Binding an acyl-CoA thioesterase with a nanobody: mutations at the interface

The target is an acyl-CoA thioesterase from Actinomycetes, an enzyme family that splits acyl-CoA into a free acid and coenzyme A; the sequence may be a single domain of it.

Target sequence: MTTPVYHYRHLVTFDETNLVGNVYFAHYLHWQGHCRERFLLDHAPGVLKAVQSGELALVTVSCAMDYYAESFGLDVIDVGMTLRGKGANRVEMDFQFCRDDVTVAIGRQTVACMRRDGDRTVPVSVPEELARAVEMFAP

The binder is a nanobody of 117 residues, numbered sequentially along its chain rather than by an antibody scheme.

Starting design: QVQLQESGGGLVQAGGSLRLSCKASGITVSSNTMTWYRQAPGKERELVALIDIDGSTQTVDSVKGRFTISRDNVQNTVYLEMNNLKPEDTAVYYCNALSWSLSLMYWGQGTQVTVSS

In silico complex, binder last:
């Protein structure tokens, strides 16, 4: 049985590194965001338009990283993402970060689907377009 | 054609041990990141431990010190040694191989582990 992995390749730039040459830990969270946004563009463009118009909000509920090895400027990091539904209104993303087929970090992010209701935001079900894309890349 | 076949699951008392095996064919365990996942009833599938091509291993905090992943390159088999098992370790355990070149994961059929109190 096989399932696809959403694959984002990132070239580490020098501005992402500390004085001693390793990647500053926070940039991995930026790479989670980059991967998520590319996924939305590729597989849920209608959801992305709804976010841009203010009709929908994807609110980051949590994110986490575990670090195993250093990365350095000019490294190419393979970022693999899989997704799953978490209850009716949330999507959880799992990330694996690899350099040369060695895992340097893993991560997780949870987003909640919300909409505007007057002056409030209220939870809404994951939109069908996004739910289908999530199922495509579910482990 | 890639196939992953898990074995070694079963019923065990809390505090006991099991060793899971994942026999691979059509893919080489030393040339791919190999991972054990588990899925408890009513929960999402979660990563437990992985072994990379250089032989380095990682385990999640909830099982660190209790579970050990290893492989036998001659038998093309990955193992999960599970010690000091707890009822919360009850799950179906899946073997997984990640292919970066194909941007996909291969999955076994799973093996049930049940830990009674």
């Amino acid at each position: 049985m096989t399932t696809p992995v959403y694959h984002y390749r990132h070239l580490v730039t020098f501005d992402e590194t500390n004085l001693v040459g390793n990647v500053y830990f926070a940039h991995y969270l930026h790479w989670q965001g980059h991967c998520r946004e590319r996924f939305l563009l590729d597989h849920a463009p209608g959801v992305l338009k709804a976010v841009q118009s203010g009709e929908l909000a994807l609110v980051t509920v949590s994110c986490a990283m575990d670090y195993y090895a250093e990365s350095f400027g000019l490294d190419v990091i393979d970022v693999g993402m899989t997704l799953r539904g978490k209850g009716a209104n949330r999507v959880e993303m799992d990330f694996q970060f690899c350099r040369d087929d060695v895992t340097v970090a893993i991560g997780r992010q949870t987003v909640a689907c919300m909409r505007r209701d007057g002056d409030r935001t209220v939870p809404v079900s994951v939109p069908e377009e996004l739910a289908r894309a999530v199922e495509m890349f579910a482990p | 054609q890639v196939q992953l076949q898990e074995s070694g699951g079963g019923l065990v008392q809390a505090g006991g041990s099991l060793r899971l095996s994942c026999k691979a064919s059509g893919i080489t365990v030393s040339s791919n990141t190999m991972t054990w996942y588990r899925q408890a009833p009513g929960k999402e599938r979660e990563l437990v431990a992985l072994i990379d091509i250089d032989g380095s291993t990682q385990t999640v905090d909830s099982v660190k010190g209790r579970f050990t992943i290893s492989r036998d390159n001659v038998q093309n088999t990955v193992y999960l040694e599970m010690n000091n098992l707890k009822p919360e370790d009850t799950a179906v355990y899946y073997c997984n191989a990640l292919s970066w070149s194909l941007s996909l994961m291969y999955w076994g059929q799973g093996t049930q582990v049940t830990v009674s109190s």

All structures and outcomes here are computed, not measured, and whether any design really binds is unknown.

The starting design leans on the target mainly with CDR2 and CDR3. In CDR2, Leu50 touches target Thr103, Asp52 hydrogen-bonds to Thr103, Ile53 rests against Asp101, Asp54 against Val102, and Gln58 against Tyr68. In CDR3, Trp100 covers His7, Asp78, Val79, Gly80 and Cys98. Ser103 and Met105 pair backbone to backbone with Val5 and Thr3, and Tyr106 sits on Thr2. From the framework, Glu44 lies over Arg84 and Trp107 reaches Met1, Thr3 and Pro139. This design is the first reference.

1. Asp54 of the binder lies in CDR2. How does a design with Asp54Asn compare with the reference?
Result: It performs on a par with the reference in silico, so the reference stays. Asp54 rests against target Val102, while Asn54 makes only slight contact there. Asn is close to Asp in size but uncharged, which suggests that a negative charge here matters little.

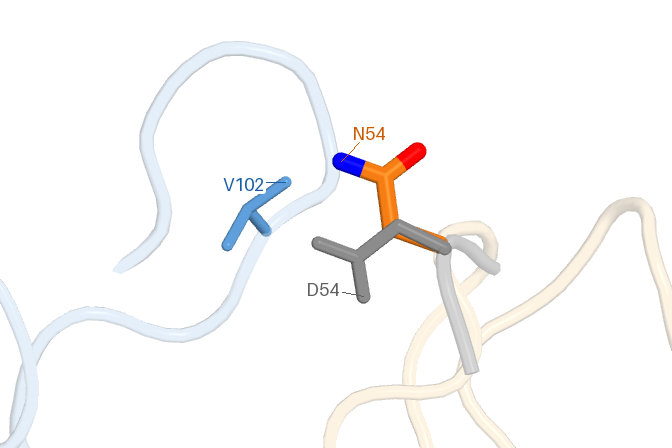
Asp54Asn beside target Val102, with the old side chain gray, the new one orange and the target blue. Dashes in these pictures mark polar contacts in a single prediction; a bond that most other predictions lack is treated as absent in the text.

2. Two mutations arrive together: Gln58His in CDR2 and Leu102Arg in CDR3. What does the pair do?
Result: The design outperforms the reference in silico and becomes the new reference. His58 keeps the contact with target Tyr68 that Gln58 had. Residue 102 has no steady target contact as Leu or as Arg. The contacts do not explain the gain, and neither mutation can be credited alone.

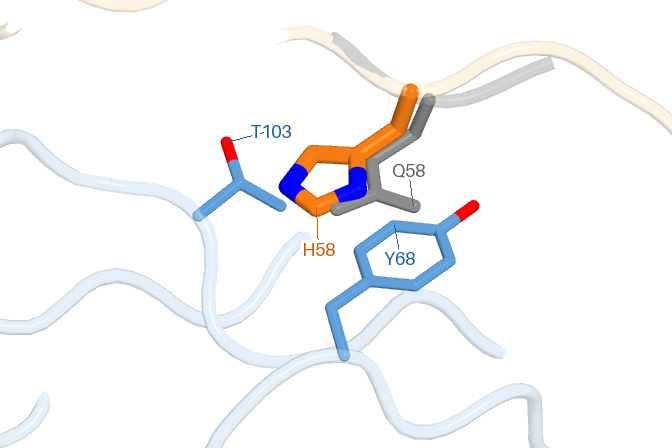
Gln58His near target Tyr68 and Thr103.

3. Position 58 now holds His. What follows from His58Phe?
Result: This design underperforms in silico, and His58 is kept. Phe58 still meets target Tyr68 and adds Asp66 and Ile106, so the direct contacts look richer, not poorer. One possible reason is that Phe lacks the polar ring of His, but the contacts do not settle it.

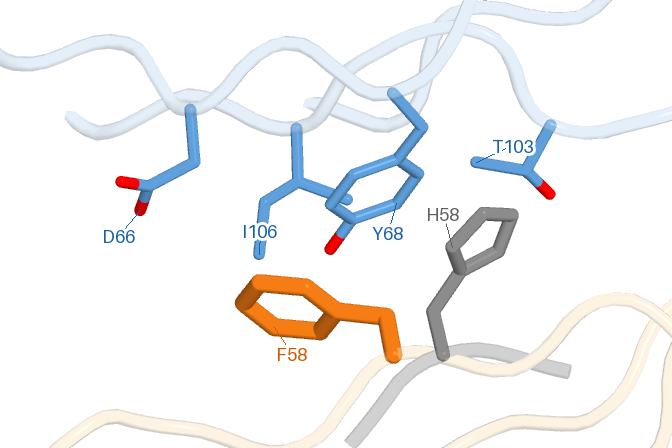
His58Phe near target Asp66, Tyr68, Thr103 and Ile106.

4. Leu98 sits in CDR3. Does Leu98Asn change the predicted ranking?
Result: It underperforms by a wide margin in silico, and the reference is unchanged. Leu98 only grazes target Val5 and Gln96, yet the model finds no reliable placement for Asn98. Asn is more polar than Leu, which may suit the neighborhood of Val5 less well.

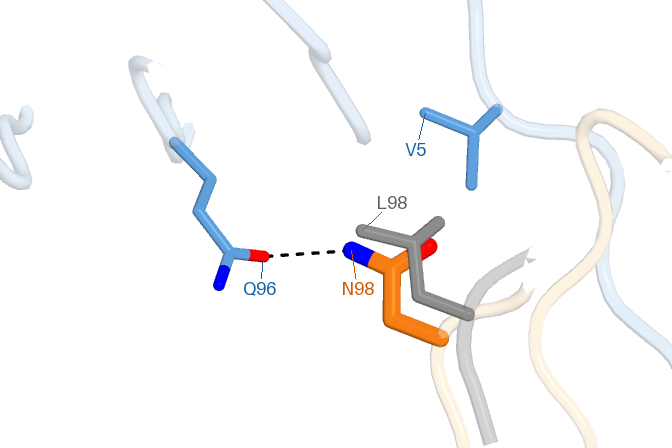
Leu98Asn near target Val5 and Gln96.

5. Ser103Gly and Met105Glu are made together in CDR3. How does the double mutant fare?
Result: It falls far short of the reference in silico and is not carried forward. Ser103 pairs with the backbone of target Val5 and hydrogen-bonds to His7; Met105 pairs with the backbone of Thr3 and touches Val5 and Thr82. Neither replacement is placed with confidence. A charged Glu may be a poor substitute for nonpolar Met beside Val5, but the two effects cannot be separated.

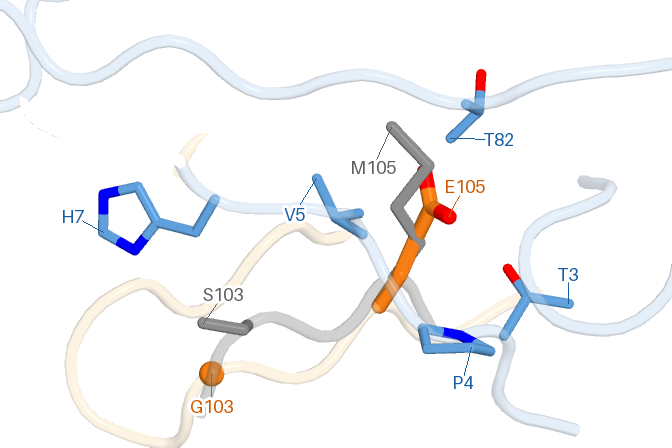
Met105Glu and Ser103Gly, laid onto the earlier design's pose, near target Thr3, Pro4, Val5, His7 and Thr82.

6. Tyr106 lies near the end of CDR3. What happens with Tyr106Val?
Result: The design underperforms in silico, so Tyr106 remains. Val106 still touches target Thr2, but elsewhere Trp107 loses Met1 and Glu44 loses its contact with Arg84. Val is smaller than Tyr and has no aromatic ring, so it probably covers less of the target.

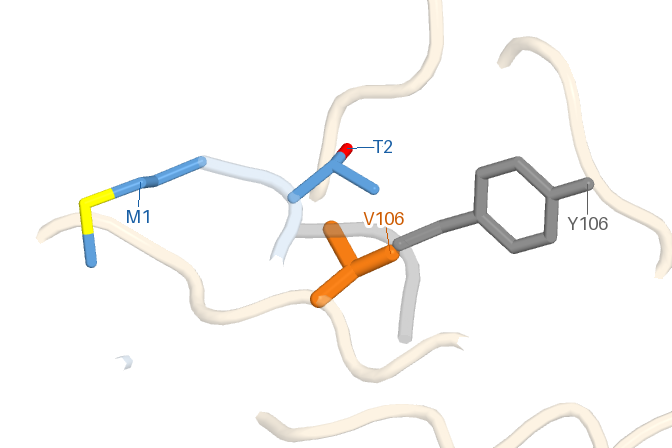
Tyr106Val near target Met1 and Thr2.

7. Asp52, in CDR2, becomes one carbon longer in Asp52Glu while keeping its charge. Is the swap tolerated?
Result: No; it underperforms by a wide margin in silico, and Asp52 stays. Glu52 retains every listed interaction of Asp52: contact with target Val102 and Thr103, and hydrogen bonds to the side chain and backbone of Thr103. The contacts therefore do not account for the drop. The extra length may fit less comfortably, though that is only an inference.

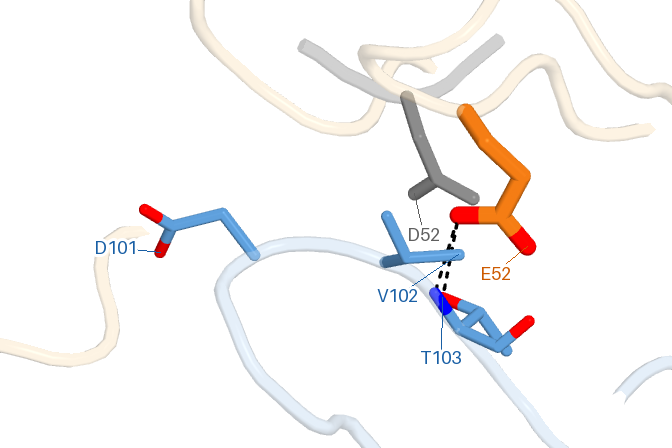
Asp52Glu near target Asp101, Val102 and Thr103.

8. Thr28Ala in CDR1 is combined with Asp54Asn in CDR2. Where does this design land?
Result: It is roughly level with the reference in silico, which is retained. Residue 28 has no steady target contact before or after. Asn54 again makes only slight contact with target Val102. Glu44 also loses its salt bridge with Arg84, with no visible penalty to the overall prediction.

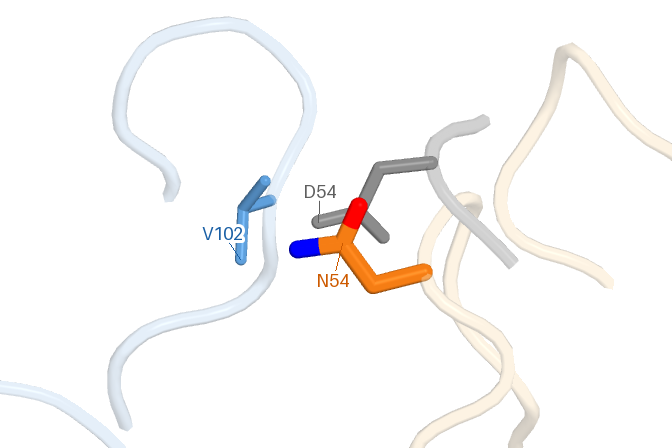
Asp54Asn near target Val102.

9. Leu98Ile and Met105His change two CDR3 positions at once. Do these replacements hold up?
Result: The design underperforms severely in silico and is dropped. Ile98 has no steady target contact, where Leu98 lightly touches Val5 and Gln96. His105 keeps the backbone pairing with Thr3 and the contact with Val5, but loses Thr82. His is more polar than Met, which may weaken this nonpolar contact; the share of each mutation remains unknown.

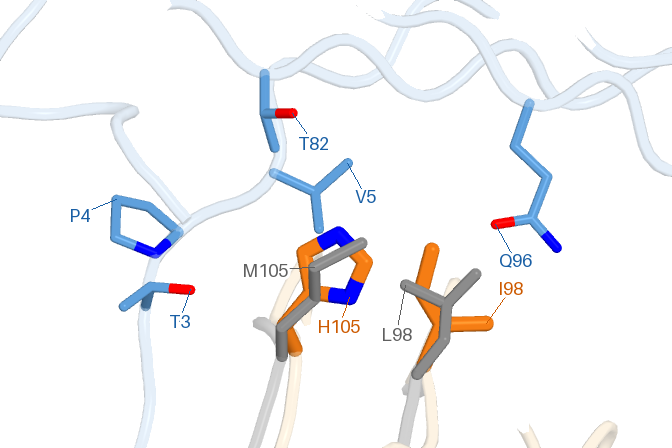
Met105His and Leu98Ile near target Thr3, Pro4, Val5, Thr82 and Gln96.

10. Ile53 of CDR2 rests against target Asp101. What does Ile53Arg do?
Result: It outperforms the reference in silico and replaces it. Arg53 forms a salt bridge with Asp101, hydrogen-bonds to the backbone of Asp100 and pairs backbone to backbone with Asp101. A positive side chain beside two acidic residues is a likely reason for the predicted gain.

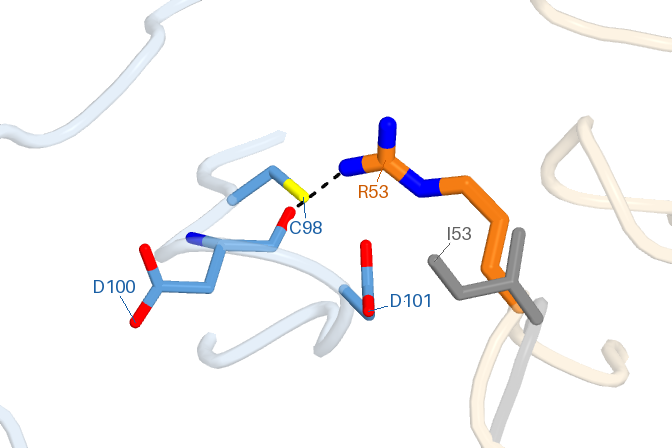
Ile53Arg near target Cys98, Asp100 and Asp101.

11. With Arg53 in place, Asp52Glu in CDR2 is paired with Leu98Phe in CDR3. Does the new setting change the picture?
Result: The design underperforms by a wide margin in silico, leaving the reference as it was. Glu52 again preserves the contacts of Asp52, and Phe98 adds target Val5 to the existing contact with Gln96. Nothing in these contacts explains the fall. Asp52Glu also fails alone in the earlier reference, but Leu98Phe has no test of its own.

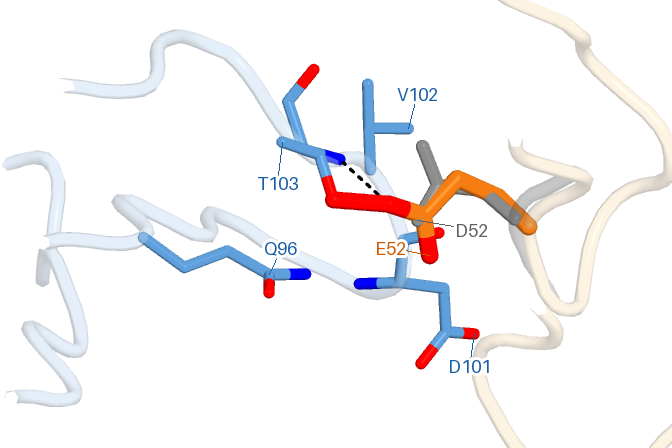
Asp52Glu near target Gln96, Asp101, Val102 and Thr103.

12. His58Val in CDR2 is joined by Trp100Gln in CDR3. How does the pair compare?
Result: It is far behind the reference in silico and is set aside. Val58 still touches target Tyr68. Trp100 spreads over His7, Asp78, Val79, Gly80, Gln96 and Cys98, whereas Gln100 makes only slight contacts. Losing the broad aromatic side chain is a plausible cause, but this pair does not isolate it.

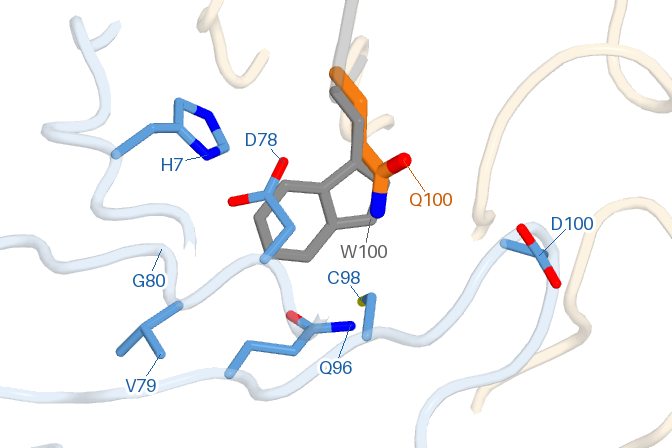
Trp100Gln near target His7, Asp78, Val79, Gly80, Gln96, Cys98 and Asp100.

13. Leu98Arg and Tyr106Val alter both sides of CDR3. What is the combined effect?
Result: The design underperforms heavily in silico, and both original residues stay. Leu98 touches target Gln96 and Tyr106 touches Thr2, but neither new side chain has a dependable placement. Arg brings charge and bulk where Leu is nonpolar, a possible source of trouble. The damage cannot be divided between the two.

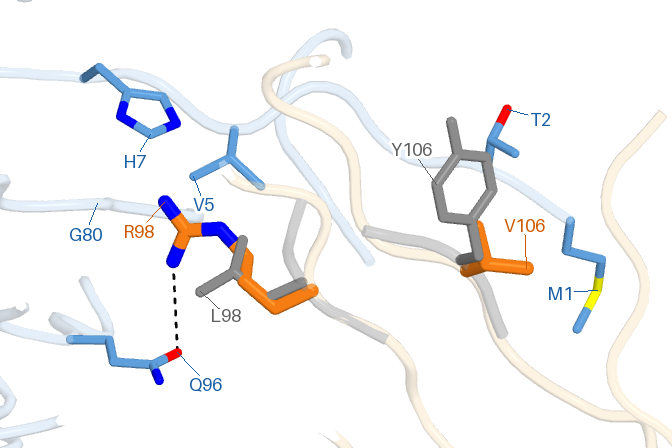
Leu98Arg and Tyr106Val near target Met1, Thr2, Val5, His7, Gly80 and Gln96.

14. Trp100Gln is now made by itself. How much depends on this CDR3 residue?
Result: A great deal, it appears: the design underperforms by a wide margin in silico, and Trp100 is retained. Gln100 keeps only target Cys98 from the wide patch that Trp100 covers. Gln is smaller and not aromatic, so lost surface contact is the likely reason. New contacts from framework residues Arg45 and Leu47 do not make up for it.

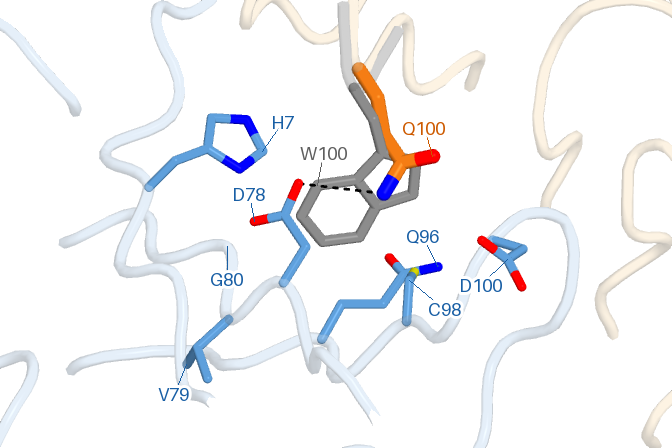
Trp100Gln near target His7, Asp78, Val79, Gly80, Gln96, Cys98 and Asp100.

15. Asp54Glu in CDR2 comes with Leu104Ile in CDR3. Does this combination help or hurt?
Result: It outperforms the reference in silico and takes its place. Glu54 gains a backbone-to-backbone pairing with target Asp101 and firmer contact with Asp101 and Val102. Ile104 shifts its contact from Pro4 to Thr2. Glu54's longer side chain may help it reach Val102, but the gain belongs to the pair, not to either mutation alone.

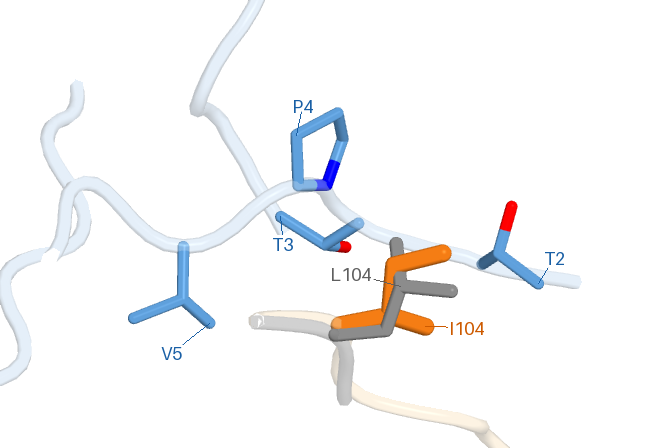
Leu104Ile near target Thr2, Thr3, Pro4 and Val5.

16. Leu50Arg and Asp52Ser both fall in CDR2. What becomes of this design?
Result: It underperforms by a wide margin in silico, and the reference holds. Arg50 leaves target Thr103 for Gln96. Ser52 loses Val102 and the hydrogen bond to the backbone of Thr103, while Arg53 and Glu54 lose their backbone pairings with Asp101. Ser is shorter than Asp and uncharged, which may contribute, but the two mutations remain entangled.

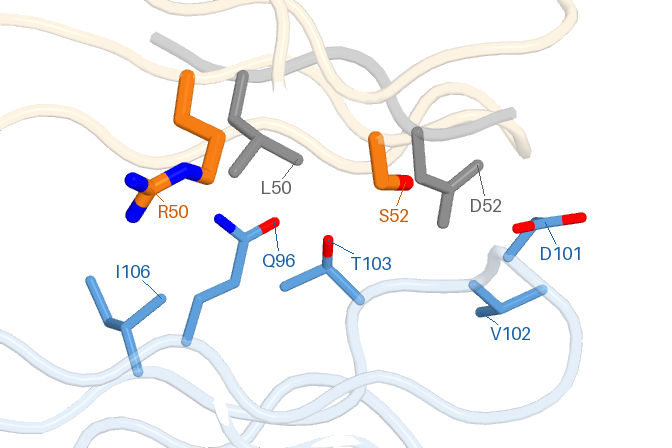
Leu50Arg and Asp52Ser near target Gln96, Asp101, Val102, Thr103 and Ile106.

17. Leu98Glu and Tyr106Trp are introduced together in CDR3. Is either position more forgiving this way?
Result: The design falls well below the reference in silico, so neither mutation is kept. Leu98 touches target Val5 and Gln96, and Tyr106 touches Thr2; Glu98 and Trp106 have no trustworthy placement. A charged Glu in place of nonpolar Leu may be unfavorable beside Val5. Trp106 cannot be judged separately.

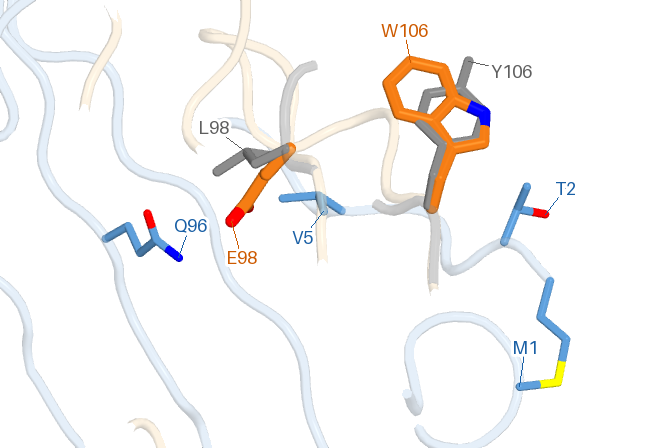
Leu98Glu and Tyr106Trp, laid onto the earlier design's pose, near target Met1, Thr2, Val5 and Gln96.

18. Arg53Thr in CDR2 is combined with Ser103Gly in CDR3. Can the interface spare both side chains?
Result: It underperforms by a wide margin in silico, and the reference stands. Thr53 still touches target Asp101 but loses the salt bridge, as expected for an uncharged residue. Gly103 keeps the backbone pairing with Val5 but loses the hydrogen bond to His7. Both losses are plausible contributors, with no way to weigh them.

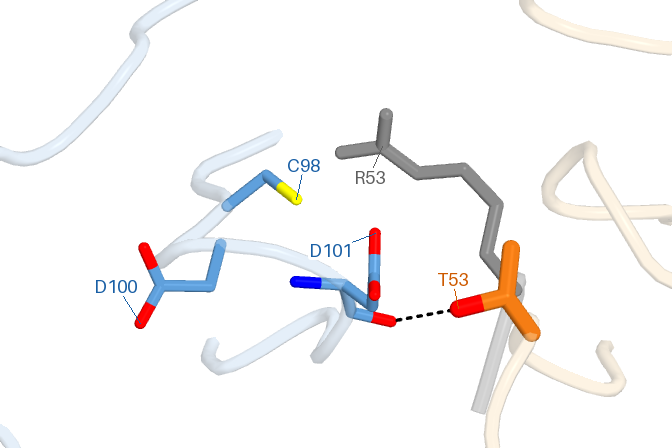
Arg53Thr near target Cys98, Asp100 and Asp101.

The overall best is the design from paragraph 15, which outperforms the starting design by a wide margin in silico. It carries Ile53Arg, Asp54Glu, Gln58His, Leu102Arg and Leu104Ile.

Final design: QVQLQESGGGLVQAGGSLRLSCKASGITVSSNTMTWYRQAPGKERELVALIDREGSTHTVDSVKGRFTISRDNVQNTVYLEMNNLKPEDTAVYYCNALSWSRSIMYWGQGTQVTVSS

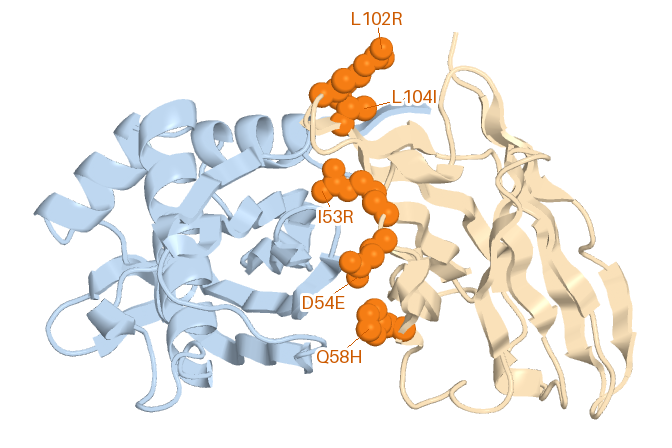
The whole final complex, with the target pale blue, the binder pale orange and the side chains that differ from the start shown as orange spheres.

What does this target want from a binder? The predictions favor a broad aromatic side chain at position 100, where Trp covers the patch around His7, Val79 and Cys98; Gln fails there even alone. They favor a positive side chain at 53, facing Asp100 and Asp101: Arg brings a gain by itself, while its loss to Thr is tested only alongside Ser103Gly.

At 52 they favor Asp, near Val102 and Thr103. Even Glu is costly alone, though the contacts do not show why, and Ser is tested only with Leu50Arg. Position 54 tolerates Asn, while Glu appears in a winning pair. At 58, His is preferred to Phe; its advantage over Gln is tied to Leu102Arg.

In CDR3, Leu is the safest choice at 98. Asn fails alone, and Ile, Phe, Arg and Glu all appear in losing pairs. Tyr is favored over Val at 106, next to Thr2. Ser103 and Met105 are best left in place beside Val5, His7, Thr3 and Thr82, although their replacements are never tested singly. Ile104 is supported only as part of a pair.

The main things to avoid are shrinking Trp100, altering Asp52 and placing a polar residue at 98. A final caution is that preserved contacts do not guarantee a preserved prediction, as Asp52Glu shows.